Client: The target is a phage regulatory protein of the CII family, possibly just one domain of it.

Target sequence: MKPDQKRRWHAMHARRLIAACGGLDESAGVCRVQKSQLSDYQSPHVEAFMPADVMADLEAYAGEPIYSRALVGELPEAAPVCLTEEVCDVVESAADLQRQVRRALADGSITPAEREALQRSHADLLAELAQVGAELARGA

Starting minibinder, 63 residues: SKVTQVMIVLDEYYEKMSPEQQEEYDALDKTAYIYDKQGASKKQREELYQALKALLKEVKADN

Where does the binder sit?

Consultant: Its first two helices lie against the target's helical residues Arg8, Met12, Arg15, Arg16, Ala19, Leu24, Ser36, Ser39, Asp40 and Gln42, and a loop running from Ser43 to Val46. Every structure and outcome here comes from prediction, and none from measurement. Each variant edits the parent, the best binder so far.

Client: What happens with D11A/Y13D/Y25L?

Consultant: A large predicted loss, with no reliable binding pose. In helix 1, the binder's Asp11 packs against target Met12 and forms a salt bridge with target Arg15, which alanine cannot do. That is a plausible cause, since the binder's Tyr13 and Tyr25 make little contact, but the edits aren't separated.

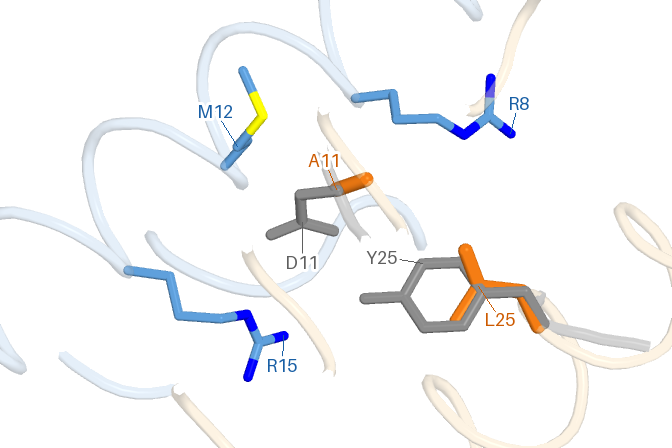
D11A and Y25L near target Arg8, Met12 and Arg15, with old side chains gray, new ones orange and target residues blue. Throughout, dashed lines are the polar contacts of just the one model drawn; the text counts only contacts that most of the models share.

Client: And D26T/Y33M/K37Y, in helix 2?

Consultant: It is a poorer predicted binder, and its placement is uncertain. The parent's Asp26 pairs with target Arg8, while its Tyr33 and Lys37 meet target Asp40 through a hydrogen bond and a salt bridge. The replacements remove both charges and the Tyr33 hydroxyl, so any could matter.

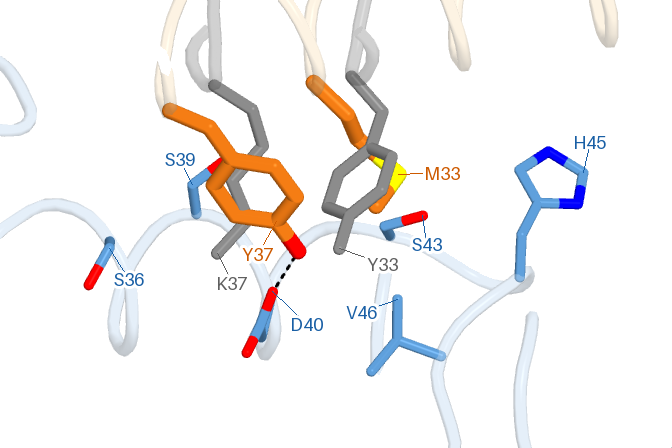
Y33M and K37Y beside target Ser36, Ser39, Asp40, Ser43, His45 and Val46.

Client: How does Y13F/Y14K/Y33R fare?

Consultant: Predicted affinity is much lower, and no convincing complex forms. The binder's Tyr14 rests on target Arg8, which may repel a lysine. Its Tyr33 covers target Ser39, Asp40, Ser43 and Val46, a surface that flexible arginine may fit less well than a ring.

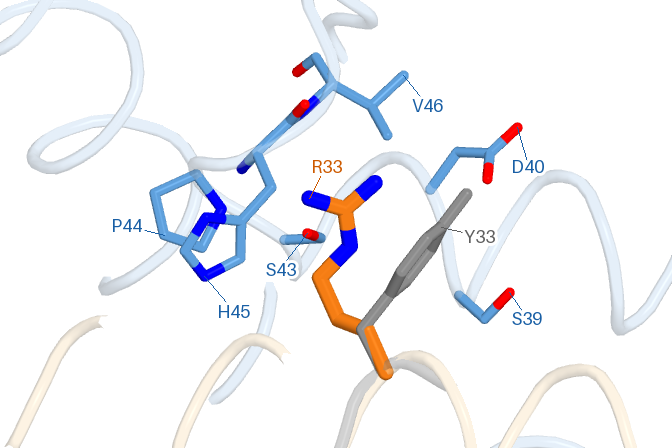
Y33R overlaid on the parent's pose, near target Ser39, Asp40 and Ser43 to Val46.

Client: What about Y13F/Y14N/D29L?

Consultant: This is predicted to be very harmful, leaving the pose unresolved. The parent's Asp29, in helix 2, bridges target Arg8 and Arg15 and packs against target Pro44. Leucine offers the arginines no countercharge, and asparagine gives up the Tyr14 ring as well.

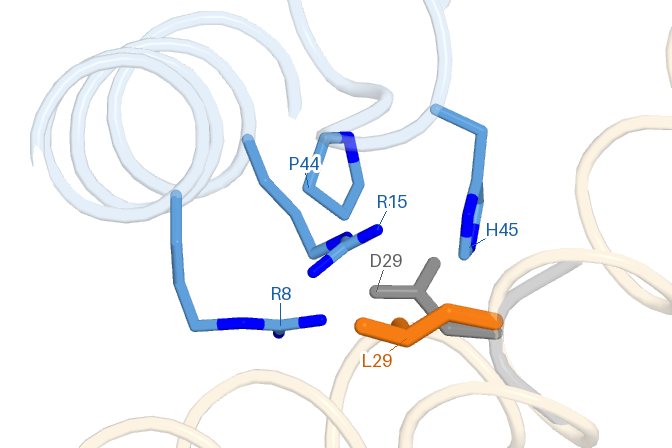
D29L on the parent's pose, with target Arg8, Arg15, Pro44 and His45.

Client: Next is D11N/Y25E.

Consultant: The predicted loss is large, and the binder finds no settled position. Asparagine keeps the shape of Asp11 but cannot form its salt bridge to target Arg15. Any attraction between the binder's new Glu25 and the target's arginines is apparently too little to compensate.

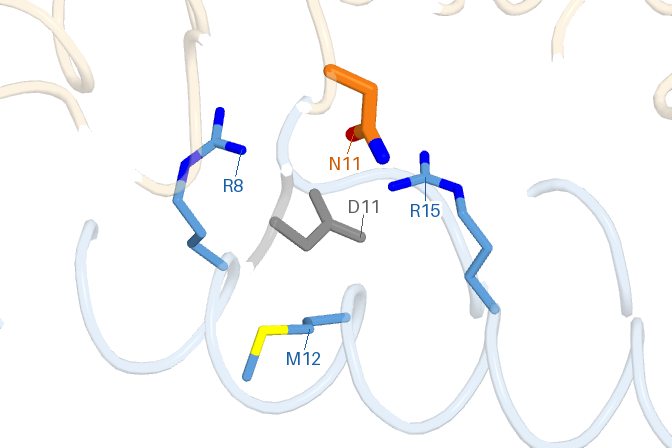
D11N on the parent's pose, beside target Arg8, Met12 and Arg15.

Client: What does E12D/Y13E/K30L do?

Consultant: It gives a far poorer predicted binder, with no dependable pose. The binder's Glu12 only grazes target Met12, while its Lys30 packs against target His45 and shares a backbone hydrogen bond with it. Leucine may fit there badly, though the helix 1 edits could also contribute.

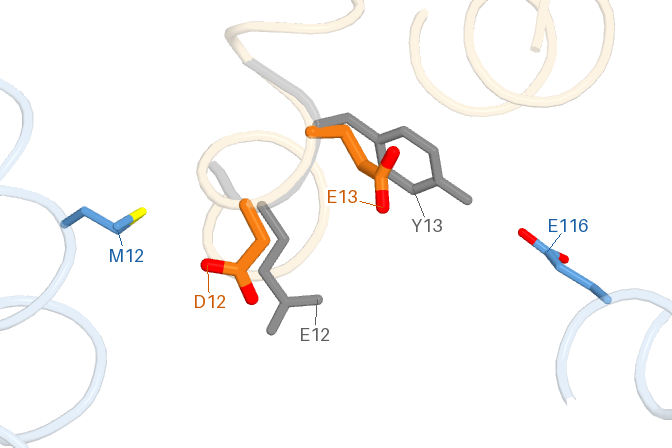
E12D and Y13E on the parent's pose, with target Met12 and Glu116.

Client: How about M7Y/I8Y/Y14W?

Consultant: Predicted affinity falls sharply, and the docking is unclear. The binder's Met7 and Ile8 lie against target Arg15, with Ile8 also reaching target Arg16. Arginine's carbon stem suits such nonpolar partners, and bulkier rings here or at binder position 14 may crowd the fit.

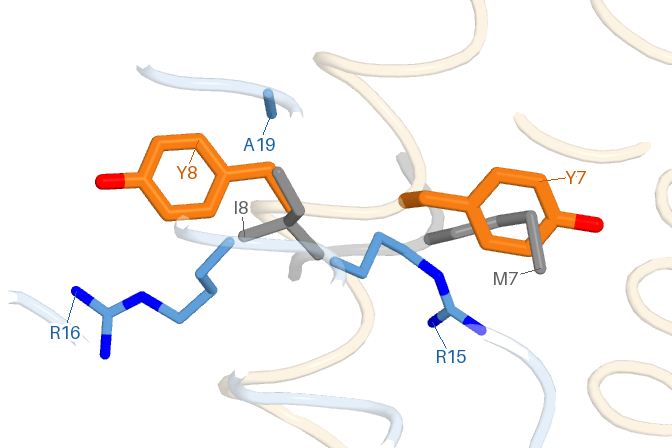
I8Y and M7Y beside target Arg15, Arg16 and Ala19.

Client: And M7V/K37T?

Consultant: Those are predicted to be strongly harmful together, with no credible pose. The parent's Lys37 hydrogen-bonds to target Ser36 and pairs with target Asp40, and threonine lacks its reach and charge. Valine also shortens the side chain facing target Arg15, and both branched replacements tend to suit helices less well.

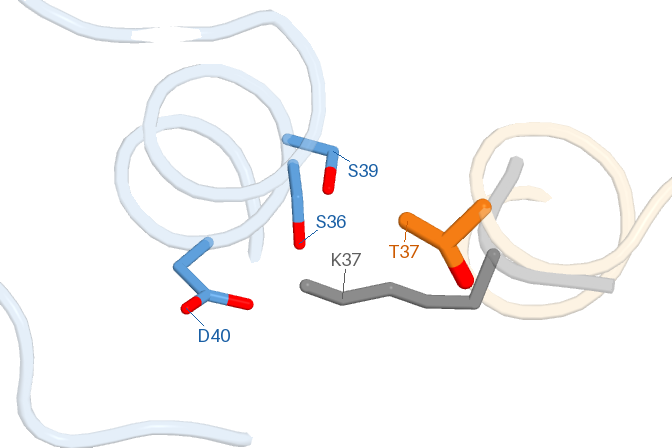
K37T on the parent's pose, near target Ser36, Ser39 and Asp40.

Client: What comes of Y13M/D29E?

Consultant: A predicted gain, making this the new parent. The binder's Glu29 keeps the salt bridge to target Arg8 and the packing on Pro44, and trades the Arg15 bridge for a hydrogen bond to His45. Its Asp26 now packs against target His45, losing their backbone hydrogen bond. Binder position 13 has no stable contact either way, so the longer acid is the likelier cause.

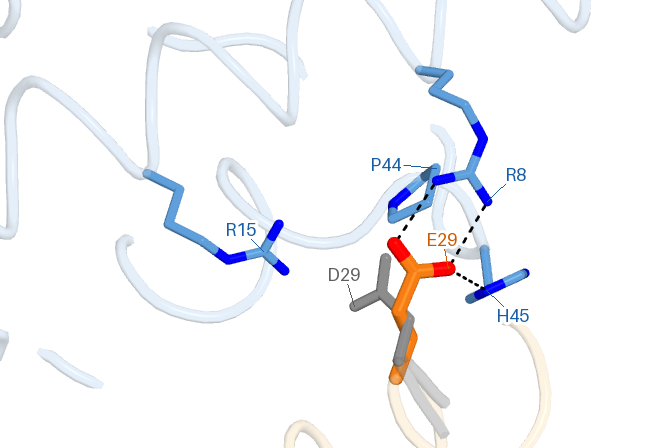
D29E among target Arg8, Arg15, Pro44 and His45.

Client: From there, E12Y/Y25L/E29K?

Consultant: Predicted affinity is far lower, and the pose becomes unreliable. Lysine puts a positive charge where the binder's Glu29 pairs with target Arg8, so repulsion is a reasonable inference. The other edits alter residues that only brush the target.

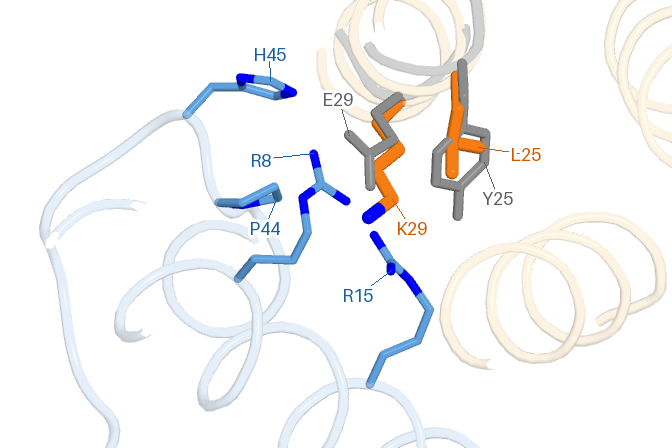
E29K and Y25L on the parent's pose, near target Arg8, Arg15, Pro44 and His45.

Client: What about D11L/D36R/K37Y?

Consultant: It is a much poorer predicted binder, with no clear docking. The salt bridges from binder Asp11 to target Arg15 and binder Lys37 to target Asp40 both become impossible. Arginine also replaces the small Asp36, which touches target Leu24 and hydrogen-bonds to target Gln42.

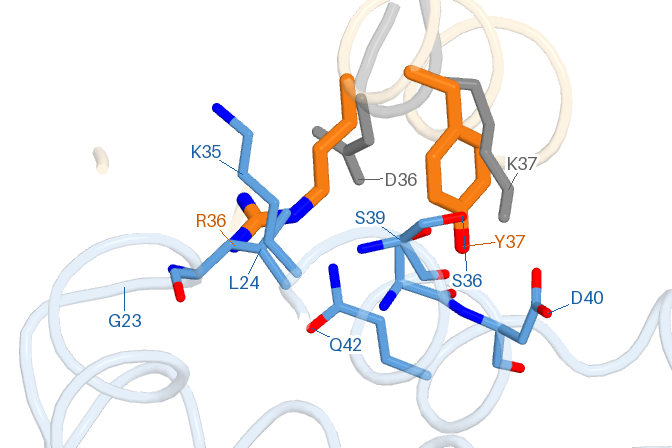
D36R and K37Y on the parent's pose, near target Leu24, Ser36, Ser39, Asp40 and Gln42.

Client: And Y25V/E29I?

Consultant: The pair brings a large predicted loss and no trustworthy pose. Isoleucine cannot reproduce Glu29's polar bonds to target Arg8 and His45. That position may need an acid, although valine also removes the binder's Tyr25 ring from beside the target's arginines.

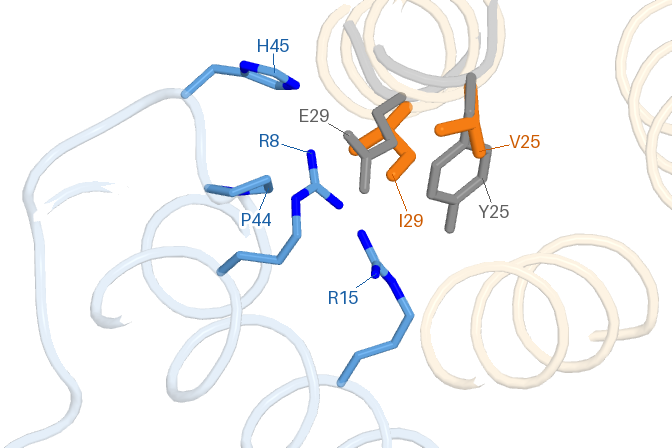
E29I and Y25V on the parent's pose, with target Arg8, Arg15, Pro44 and His45.

Client: How does Y25F/K30R/D36E do?

Consultant: It is predicted to be harmful, which the contacts don't readily explain. The binder's Arg30 still packs against target His45, its Glu36 adds a hydrogen bond to target Ser39, and its Asp11 gains a salt bridge to target Arg8. Its Phe25 loses only a faint touch on target Arg15.

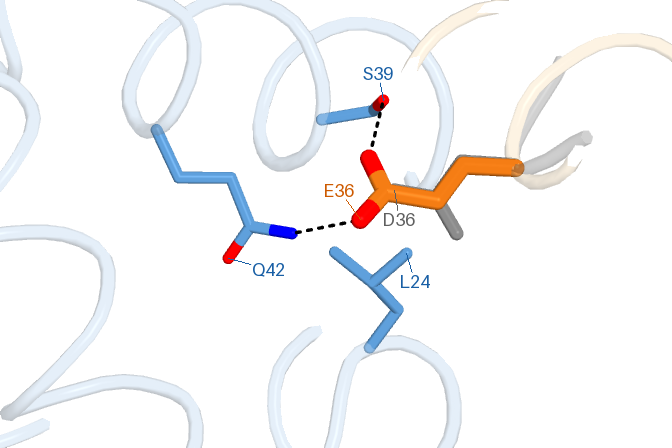
D36E beside target Leu24, Ser39 and Gln42.

Client: What of D11E/Y33F?

Consultant: Predicted affinity drops steeply. Without the hydroxyl, the binder's Phe33 keeps target Ser43 and Val46 but loses Ser39 and Asp40, hydrogen bond included. The binder's Glu11 switches its salt bridge from target Arg15 to Arg8, while its Glu29 switches the opposite way. Either the missing hydroxyl or that rearrangement could be responsible.

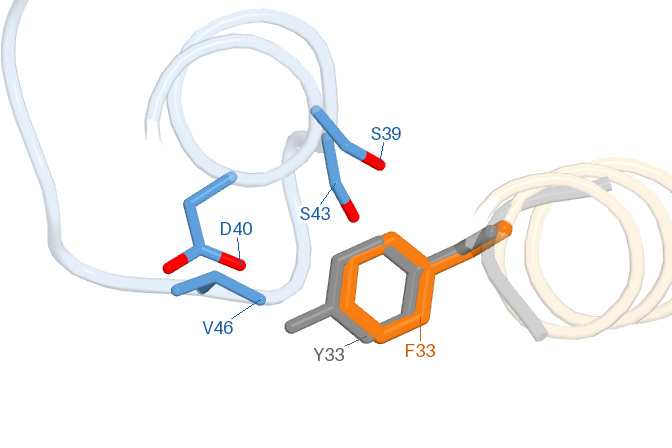
Y33F with target Ser39, Asp40, Ser43 and Val46.

Client: And Q5L/D36Q/R45E?

Consultant: This is a better predicted binder, and it becomes the parent. The binder's Gln36 keeps target Leu24 and Gln42 and adds a hydrogen bond to Ser39, while its Glu29 picks up a salt bridge to target Arg15. Binder Leu5 and Glu45, the latter in helix 3, make no lasting contact. Glu36 reaches Ser39 too, in a variant with a predicted loss, so that bond alone may not explain the gain.

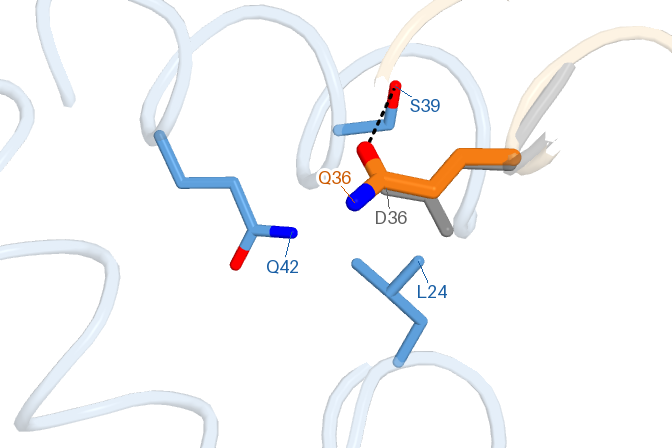
D36Q beside target Leu24, Ser39 and Gln42.

Client: What does Y14N/K30L give?

Consultant: A large predicted loss, with the complex poorly defined. It changes the binder's Tyr14, on target Arg8, and its Lys30, on target His45. Both edits appear in earlier heavy losses, consistent with that packing mattering, but neither is tested alone.

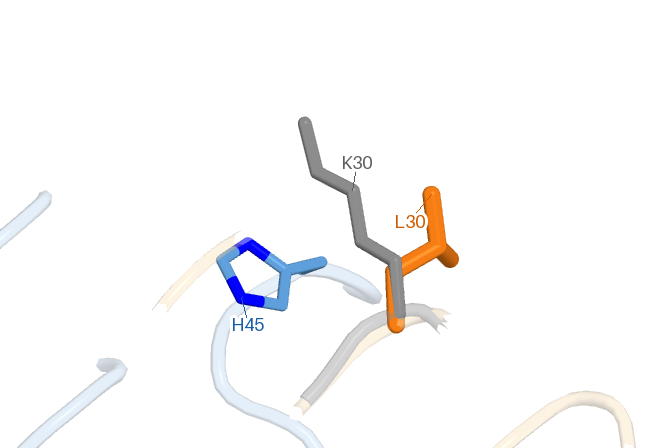
K30L on the parent's pose, next to target His45.

Client: How about L5E/M13Y/K53S?

Consultant: It is predicted to be helpful and is carried forward. None of these binder positions contacts the target consistently, before or after, yet the binder's Tyr25 gains a hydrogen bond to target Arg15. Any effect is presumably indirect, perhaps through helix packing or overall charge.

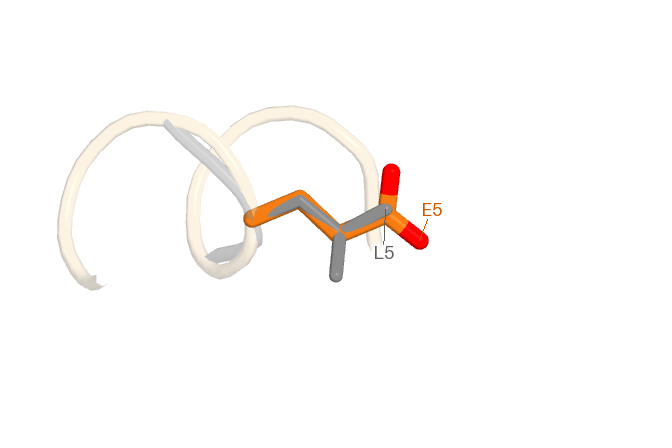
L5E, with no target residue close enough to be drawn.

Client: Which design is best overall?

Consultant: That last variant, a far better predicted binder than the start, with a confidently modelled interface. It carries Q5E/D29E/D36Q/R45E/K53S, with position 13 back to tyrosine.

Final sequence: SKVTEVMIVLDEYYEKMSPEQQEEYDALEKTAYIYQKQGASKKQEEELYQALSALLKEVKADN

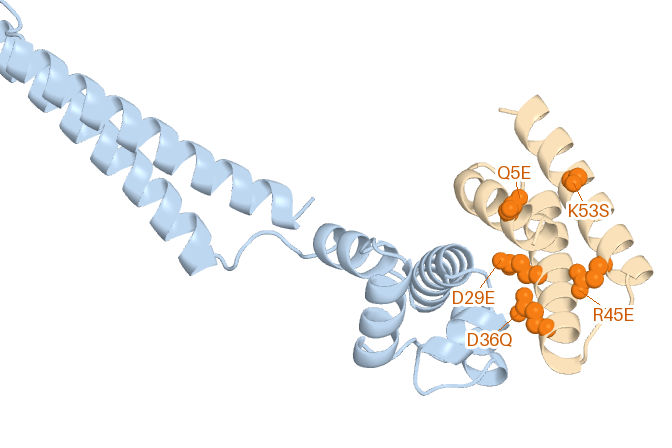
The final complex, with the target pale blue, the binder pale orange and side chains that differ from the start as orange spheres.

Client: So what does this target want from a binder?

Consultant: The predictions favor acids facing the target's Arg8 and Arg15, namely binder Asp11, Asp26 and Glu29, with Glu29 also bonding to target His45. Around the target's arginines they favor the binder's nonpolar Met7 and Ile8, the Tyr14 ring and the Tyr25 hydroxyl. Along helix 2, they favor Lys30 against target His45, Tyr33 and Lys37 bonding to target Asp40, and neutral, polar Gln36 reaching target Ser39 and Gln42.

They argue against removing or reversing those charges, adding bulky rings at binder positions 7 and 8, or replacing the interface tyrosines. Even conservative swaps such as D11E/Y33F can bring a large predicted loss. Since the edits all come in groups, each single-position preference remains an inference.